# Changes to a nanobody paratope against a DUF2493 domain-containing protein

## The target and its site

The target was a DUF2493 domain-containing protein from Actinomycetes, a member of a family named for a domain of unknown function. The chain used here may be only one domain of the full protein.

Target sequence: MTTPRVLVTGSRTWTDTTVIRDALAKIWQWRPDTVLVTGACPRGADRLAEECWTHWGGQIEQWLADWDRHGRAAGFRRNEHMVAAGADYCLAFIHDNSRGATHCAQAAQRAGIHTVIHRNCHSSTTKD

The binder was a nanobody of 125 residues, numbered sequentially along the chain rather than by an antibody scheme.

Starting nanobody sequence: QVQLQESGGGLVQPGGSLRLSCAASGFTISNGVMGWFRQAPGKEREFVAASLVSNGITNYADSVKGRFTISTDNAKNTVYLQMNSLNSGDTAVYYCAAVRDGRVIYSNAKYYDYWGQGTQVTVSS

Predicted starting complex, target first:
Amino acid sequence: MTTPRVLVTGSRTWTDTTVIRDALAKIWQWRPDTVLVTGACPRGADRLAEECWTHWGGQIEQWLADWDRHGRAAGFRRNEHMVAAGADYCLAFIHDNSRGATHCAQAAQRAGIHTVIHRNCHSSTTKD
Amino acid sequence: QVQLQESGGGLVQPGGSLRLSCAASGFTISNGVMGWFRQAPGKEREFVAASLVSNGITNYADSVKGRFTISTDNAKNTVYLQMNSLNSGDTAVYYCAAVRDGRVIYSNAKYYDYWGQGTQVTVSS
Repeated sequence: MTTPRVLVTGSRTWTDTTVIRDALAKIWQWRPDTVLVTGACPRGADRLAEECWTHWGGQIEQWLADWDRHGRAAGFRRNEHMVAAGADYCLAFIHDNSRGATHCAQAAQRAGIHTVIHRNCHSSTTKD
Repeated sequence: QVQLQESGGGLVQPGGSLRLSCAASGFTISNGVMGWFRQAPGKEREFVAASLVSNGITNYADSVKGRFTISTDNAKNTVYLQMNSLNSGDTAVYYCAAVRDGRVIYSNAKYYDYWGQGTQVTVSS
């Protein structure tokens, strides 16, 4: 039986911990041995998901960007490699249509990974 | 030209404490994963602790949980391992290790590209 892998992607500006925890709780209830795969972003969705999964004792696989070699493109290249390694599900947490999170979620969809997208917007004066 | 240099090892009685330091050069630790591994004579190298330095998320081997704490000082580009309640099973050479980019699983030494020379910790009564 293959250990499941769940890819998390999302905005560096994502702050809603409850949405992330509730989504991850469903994965935990299904298979707590699931490997959580992240891009190791120091804030936002990656950080919140890693904190939650680590708190529960889950295993994390991180994909570190090569900022020295690729500069601003490093995150997009890391996302492509991460998606190419495959996953059983992708959970995306997209704030205000952030470019990096949208790109990674779309790459997961093109790769045939079952992708669930959670969205939020700026408070009070949104265009939604 | 990444270099990692451990210090702080030594001889200590059971129940004692030590703090290990690992100074990094050629690499900004906040961009990567820092880990501590140890190897006792005749044994395989084993995982002790790791940190994704940018966000402070840490992981520990079960044998050291509650006794050891990994921490960082980004201004000094240094990672620490505070070791409390030491026992004879903690006697080993302790190695600092780092990953700058690519895939990493915290507890698997094969993903760490850079290693220090090690510092001896000896716990004896």

The nanobody addressed a mixed surface. On the target, Arg47, Glu50 and Glu51 lay in helices, Arg5, Glu61, Gln62 and Trp63 in strands, and Ala40, Pro42, Leu64 and Asp66 in loops. The binder's CDR2 covered the helices and the loop around Pro42, while its CDR3 ran along the strand residues to Leu64 and Asp66. Val33 in CDR1 also touched Leu64.

Structures and effects alike were computed: each effect was read from a structure prediction model's confidence in the interface, and nothing was measured in the laboratory. Each candidate was compared with the template, meaning the best design up to that point.

## Gly102→Ser

The first candidate altered Gly102 in CDR3, whose backbone hydrogen-bonded to the backbone of target Leu64. In this binder, Gly102→Ser was predicted to reduce binding sharply, and the template was kept. The model found no reliable placement for the variant, so no new contacts could be described. Glycine has no side chain, and even the small one of serine may have been too much here.

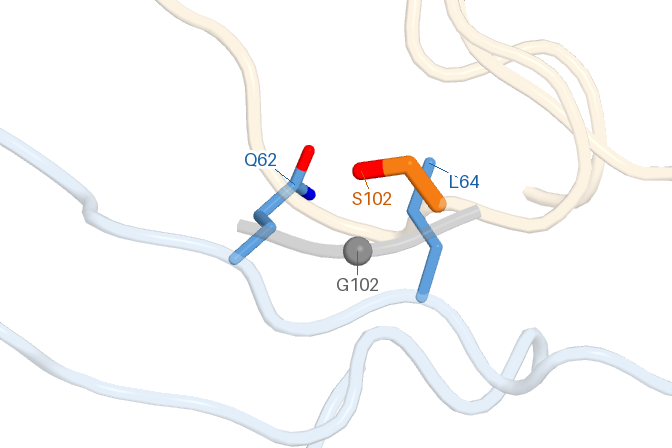
Close-up of Gly102→Ser laid onto the earlier design's pose, with the old side chain in gray, the new one in orange and target residues Gln62 and Leu64 in blue. Throughout, dashed lines are the polar contacts of just the one model drawn; only those that persist from model to model count as bonds in the text.

## Asn55→Arg

Asn55 in CDR2 sat against target Pro42 and Arg47 and hydrogen-bonded to Glu50. For Asn55→Arg, the model expected binding to fall by a wide margin, so the template stood. Again the predicted complex was too uncertain to interpret. A likely factor was the placement of a long, positively charged side chain near the target's own Arg47, despite the neighboring Glu50.

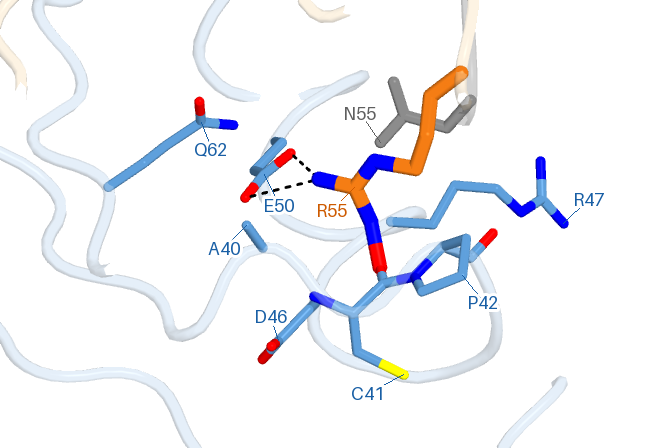
Close-up of Asn55→Arg with target residues Ala40, Cys41, Pro42, Asp46, Arg47, Glu50 and Gln62.

## Asp101→Tyr

Asp101 in CDR3 lay against target Asp66, two negative charges in proximity. Asp101→Tyr seemed, on the model's prediction, to enhance affinity, and the change was carried into the template. Tyr101 kept its contact with Asp66 and added one with Leu64. The change removed a like-charge pairing and supplied an aromatic surface for a hydrophobic neighbor, which probably accounted for the gain.

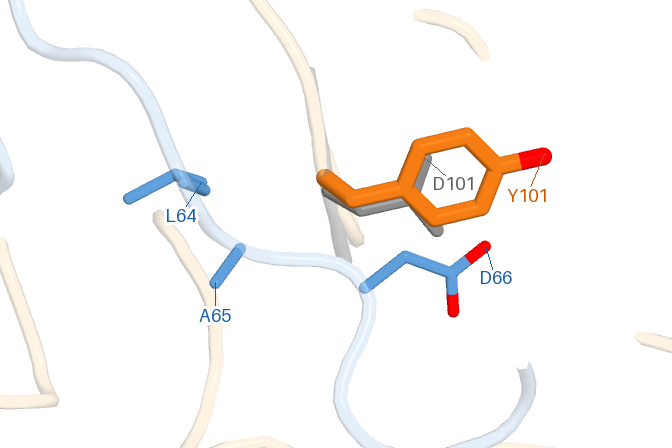
Close-up of Asp101→Tyr with target residues Leu64, Ala65 and Asp66.

## Ile105→Met

In the new template, Ile105 of CDR3 rested on target Gln59 and Glu61. In this binder, Ile105→Met was predicted not to alter binding, and the template was unchanged. Met105 stayed on Glu61 but exchanged Gln59 for Val35. One nonpolar side chain had replaced another, which may be why little changed.

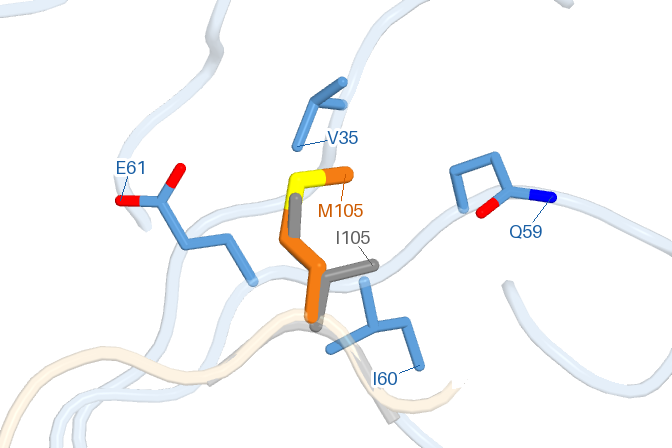
Close-up of Ile105→Met with target residues Val35, Gln59, Ile60 and Glu61.

## Asn55→Arg + Val104→Thr

This candidate combined two changes. Asn55 touched target Pro42, hydrogen-bonded to Glu50 and made a backbone hydrogen bond to Arg47. Val104 in CDR3 packed against Gln62 and Leu64 and paired with Gln62 backbone to backbone. For Asn55→Arg + Val104→Thr, the model expected binding to fall steeply, and neither change was kept. No dependable pose emerged. Arg55 had brought a similar drop alone, so the part played by Thr104 could not be isolated.

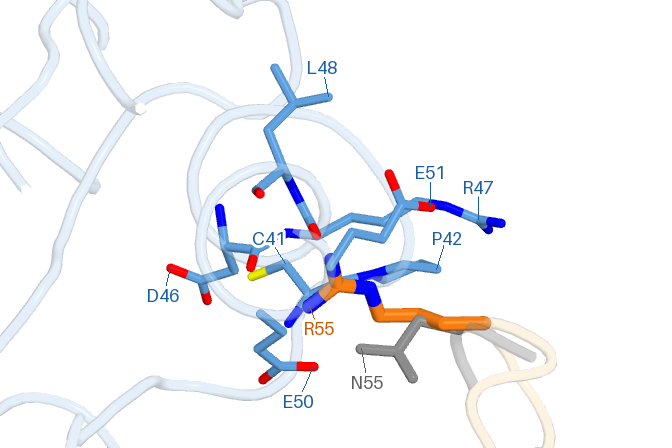
Close-up of Asn55→Arg laid onto the earlier design's pose, with target residues Cys41, Pro42, Asp46, Arg47, Leu48, Glu50 and Glu51.

## Gly32→Asn + Ile105→Asn

Gly32 in CDR1 only grazed target Leu64, whereas Ile105 rested on Gln59 and Glu61. Gly32→Asn + Ile105→Asn seemed, in the prediction, to diminish affinity, and the template was retained. Asn32 still only grazed Leu64, while Asn105 kept no more than a marginal contact with Gln59. The lost contact at position 105 was the more visible difference, although the pair was not tested separately.

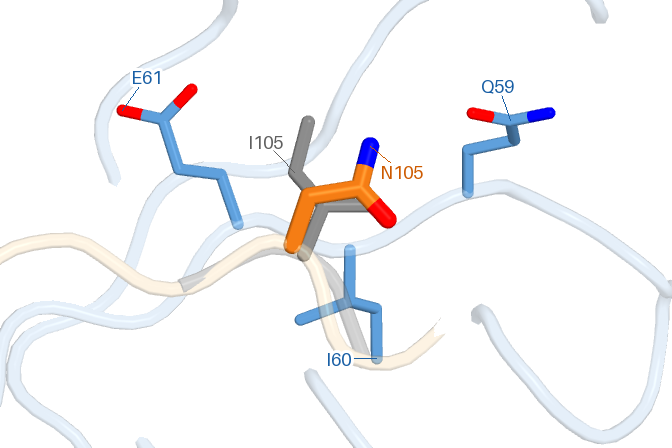
Close-up of Ile105→Asn with target residues Gln59, Ile60 and Glu61.

## Val99→Phe

Val99 in CDR3 packed against target Leu64, as did its loop neighbor Val104. In this binder, Val99→Phe was predicted to reduce binding severely, and the template did not change. Phe99 still met Leu64, but Val104 no longer did. The larger aromatic ring may have crowded a spot that suited a compact side chain.

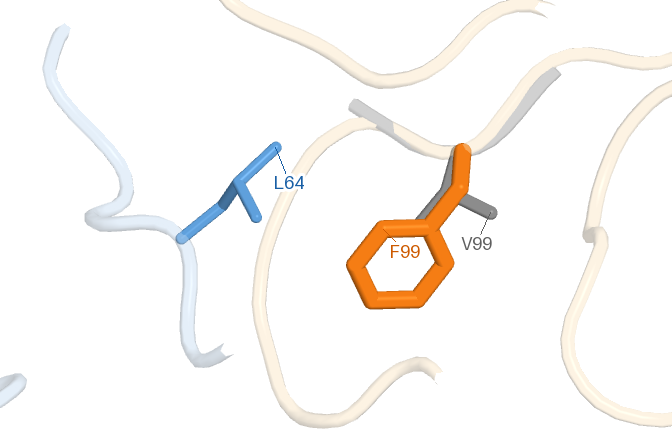
Close-up of Val99→Phe with target residue Leu64.

## Ile57→Leu

Ile57 in CDR2 lay against target Glu50 and Glu51. For Ile57→Leu, the model expected binding to rise, and Leu57 entered the template. Its listed contact was with Glu50 alone. The two side chains are equal in size and similarly nonpolar, so the contacts did not explain the gain.

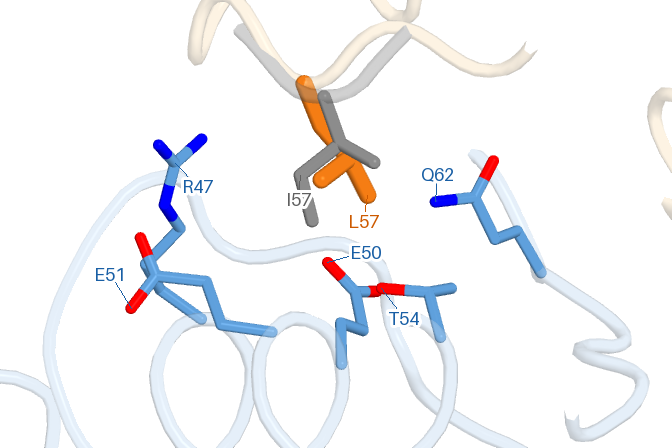
Close-up of Ile57→Leu with target residues Arg47, Glu50, Glu51, Thr54 and Gln62.

## Asn59→His + Ile105→Arg

Asn59 in CDR2 scarcely reached target Thr54, and Ile105 rested on Gln59 and Glu61. Asn59→His + Ile105→Arg seemed, by the model's estimate, to enhance affinity, and both changes joined the template. His59 now packed against Thr54. Arg105 formed a salt bridge with Glu61, hydrogen-bonded to Gln59 and touched Val35, although it also lay near the like-charged Arg5. The opposite charges of Arg105 and Glu61 offered a plausible reason, but the pair was not separated.

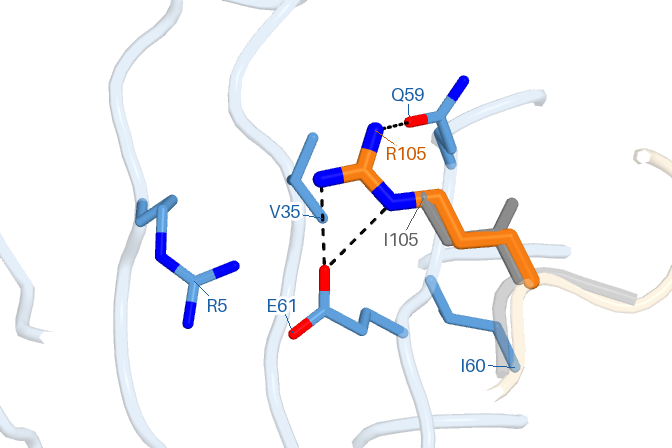
Close-up of Ile105→Arg with target residues Arg5, Val35, Gln59, Ile60 and Glu61.

## Asn55→Tyr + Tyr111→Phe

Asn55 touched target Pro42 and Arg47, with a side-chain hydrogen bond to Glu50 and a backbone one to Arg47. Tyr111 in CDR3 made only a glancing contact with Glu61. In this binder, Asn55→Tyr + Tyr111→Phe was predicted to reduce binding, and the template was kept. Tyr55 preserved all of Asn55's contacts and added Cys41, but Leu57 lost Arg47 and Glu51, and Phe111 had no lasting contact. The bulk of Tyr55 may have disturbed its surroundings, though the two changes were not told apart.

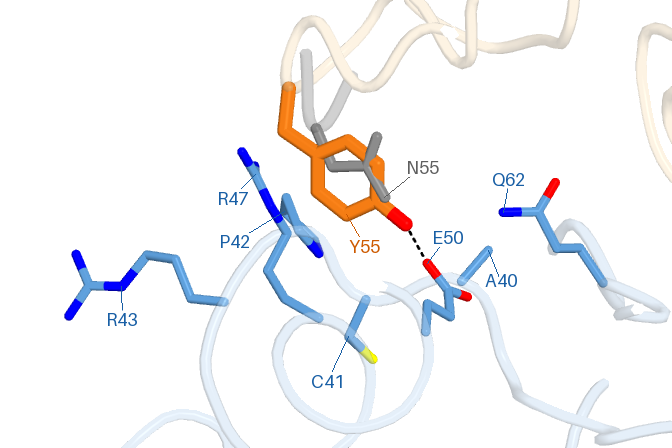
Close-up of Asn55→Tyr with target residues Ala40, Cys41, Pro42, Arg43, Arg47, Glu50 and Gln62.

## Leu52→Asn + Asn55→Ser

Leu52 in CDR2 packed against target Gln62, and Asn55 kept its contacts with Pro42, Arg47 and Glu50. For Leu52→Asn + Asn55→Ser, the model expected binding to hold, and the template stayed as it was. Asn52 added a hydrogen bond to Gln62, in keeping with two polar side chains meeting. Ser55 lost Glu50 but hydrogen-bonded to Arg47 through both side chain and backbone. Contacts from Leu57 to Arg47 and Glu51, and from His59 to Thr54, disappeared.

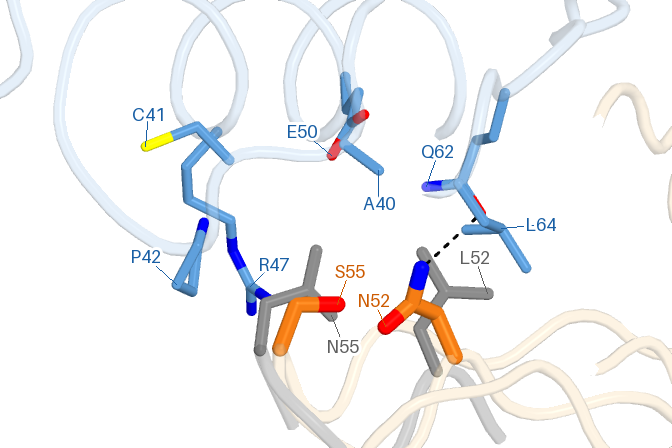
Close-up of Leu52→Asn and Asn55→Ser with target residues Ala40, Cys41, Pro42, Arg47, Glu50, Gln62 and Leu64.

## Val53→Thr + Asn55→Ser

Val53 in CDR2 had no steady contact with the target; Asn55 was placed as before. Val53→Thr + Asn55→Ser seemed, as modelled, to leave affinity intact, and the template was not replaced. Thr53 also lacked a steady contact, and Ser55 kept only the backbone hydrogen bond to Arg47. The contacts lost at position 55 evidently cost little in the prediction.

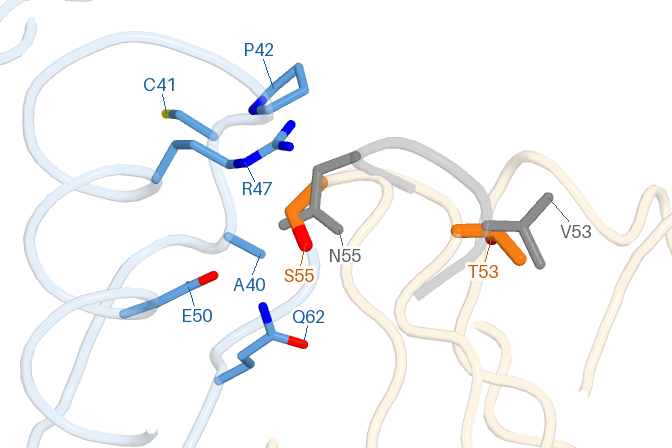
Close-up of Val53→Thr and Asn55→Ser with target residues Ala40, Cys41, Pro42, Arg47, Glu50 and Gln62.

## Asn55→Ser

Here the serine was tested alone, in place of an Asn55 that touched target Pro42 and Arg47 and hydrogen-bonded to Glu50. In this binder, Asn55→Ser was predicted not to alter binding, and the template remained. Ser55 held Arg47 through packing and the backbone hydrogen bond, without Pro42 or Glu50. A small polar residue apparently sufficed.

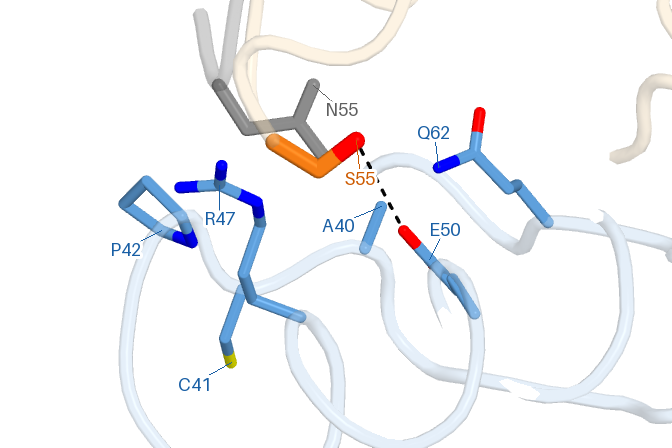
Close-up of Asn55→Ser with target residues Ala40, Cys41, Pro42, Arg47, Glu50 and Gln62.

## Asn55→His + Leu57→Met

Asn55 had the same contacts as before, and Leu57 packed against target Arg47 and Glu51. For Asn55→His + Leu57→Met, the model expected binding to hold, so neither change was adopted. The His55 side chain hydrogen-bonded to the backbone of Ala40 and Cys41 and gave up Glu50, while Met57 moved from Arg47 to Glu50 and kept Glu51. New polar contacts may have offset the lost one.

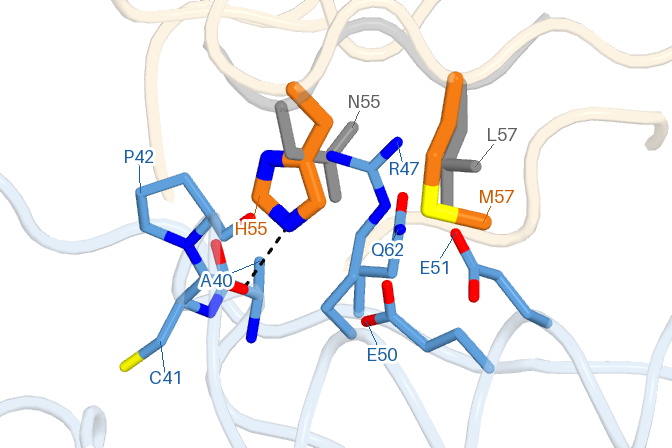
Close-up of Asn55→His and Leu57→Met with target residues Ala40, Cys41, Pro42, Arg47, Glu50, Glu51 and Gln62.

## Asn55→Tyr + Arg103→Val

Alongside Asn55, this candidate altered Arg103 in CDR3, which formed a salt bridge with target Glu61 and packed against Trp63, with Arg5 nearby. Asn55→Tyr + Arg103→Val seemed, in the model's view, to diminish affinity greatly, and the template was kept. Tyr55 gained Ala40 and Cys41 and kept Glu50, but lost Arg47, as did Leu57. Val103 still touched Glu61 and Trp63 but, being uncharged, could form no salt bridge. That loss probably contributed, although the pair left its share unresolved.

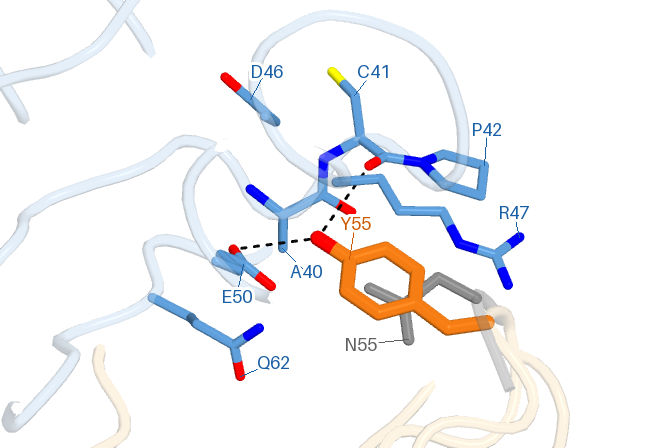
Close-up of Asn55→Tyr with target residues Ala40, Cys41, Pro42, Asp46, Arg47, Glu50 and Gln62.

## Asn55→Leu

Asn55 was next changed alone, again from its contacts with target Pro42, Arg47 and Glu50. In this binder, Asn55→Leu was predicted to reduce binding, and the template stood. Leu55 kept Pro42 and Arg47 but not the hydrogen bond to Glu50, and Leu57 lost Arg47. Ser55 had also lost the Glu50 bond without penalty, so the nonpolar character of leucine beside charged residues was the likelier difficulty.

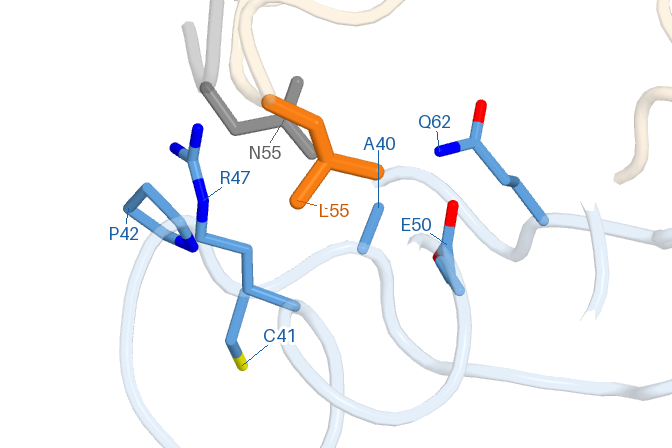
Close-up of Asn55→Leu with target residues Ala40, Cys41, Pro42, Arg47, Glu50 and Gln62.

## Leu57→Ala

Leu57 packed against target Arg47 and Glu51. For Leu57→Ala, the model expected binding to hold, and the template was unchanged. Ala57 only brushed Arg47, as its short side chain would suggest, while Arg105 gained packing against Gln59. That gain may have compensated, but the contacts did not settle the matter.

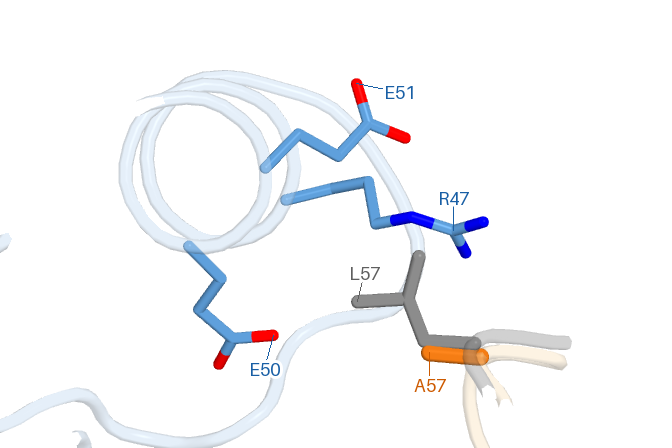
Close-up of Leu57→Ala with target residues Arg47, Glu50 and Glu51.

## Tyr101→Asp

The last candidate restored the original residue at position 101, where Tyr101 packed against target Leu64 and Asp66. Tyr101→Asp seemed, by prediction, to leave affinity intact, and the template was kept. Asp101 lost Leu64 and again faced the like-charged Asp66. The contacts did not show why tyrosine had helped earlier yet made little difference here; the other changes made since then may have altered its importance.

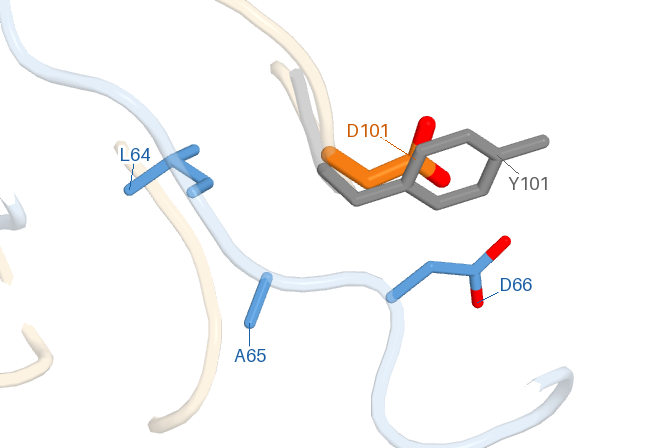
Close-up of Tyr101→Asp with target residues Leu64, Ala65 and Asp66.

## The final design

The best design overall was therefore the template carrying Ile57→Leu, Asn59→His, Asp101→Tyr and Ile105→Arg. Its predicted binding was far better than that of the starting nanobody, and its interface was modelled with confidence.

Final nanobody sequence: QVQLQESGGGLVQPGGSLRLSCAASGFTISNGVMGWFRQAPGKEREFVAASLVSNGLTHYADSVKGRFTISTDNAKNTVYLQMNSLNSGDTAVYYCAAVRYGRVRYSNAKYYDYWGQGTQVTVSS

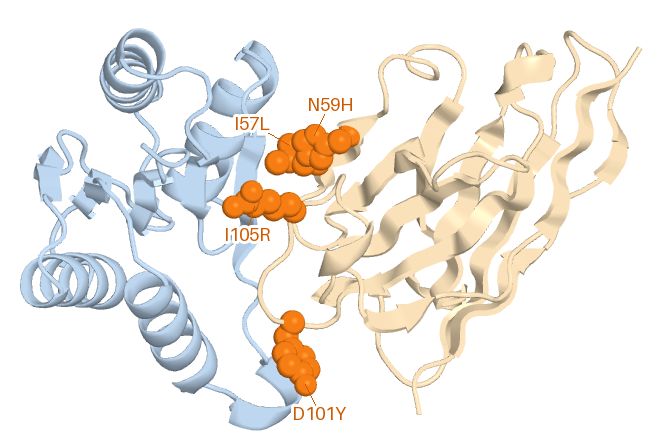
The whole final complex, with the target in pale blue, the binder in pale orange and the side chains that differ from the start as orange spheres.

## What this target wants from a binder

The predictions favor a CDR3 that follows the target's strand from Gln59 to Trp63 and on to Leu64. Gly102 is best left without a side chain, and Val99 is best kept compact, since serine and phenylalanine there brought large predicted losses. Positively charged residues at 103 and 105 suit Glu61. The support is indirect, however, because Arg103 was removed and Arg105 introduced only alongside other changes. Methionine at 105 matched isoleucine, whereas asparagine appeared only in a poorer pair.

At position 55, near Pro42, Arg47 and Glu50, the predictions favor a small polar side chain: asparagine and serine were equivalent. Histidine was tolerated in a pair. Arginine and leucine are best avoided, and tyrosine appeared only in pairs that did worse.

Position 57 is more forgiving. Leucine improved on isoleucine, yet alanine later matched leucine. Histidine at 59 can reach Thr54, but its own value was never isolated. Tyrosine at 101 avoids a like-charge meeting with Asp66 and can cover Leu64, though its advantage seems to depend on the rest of the interface.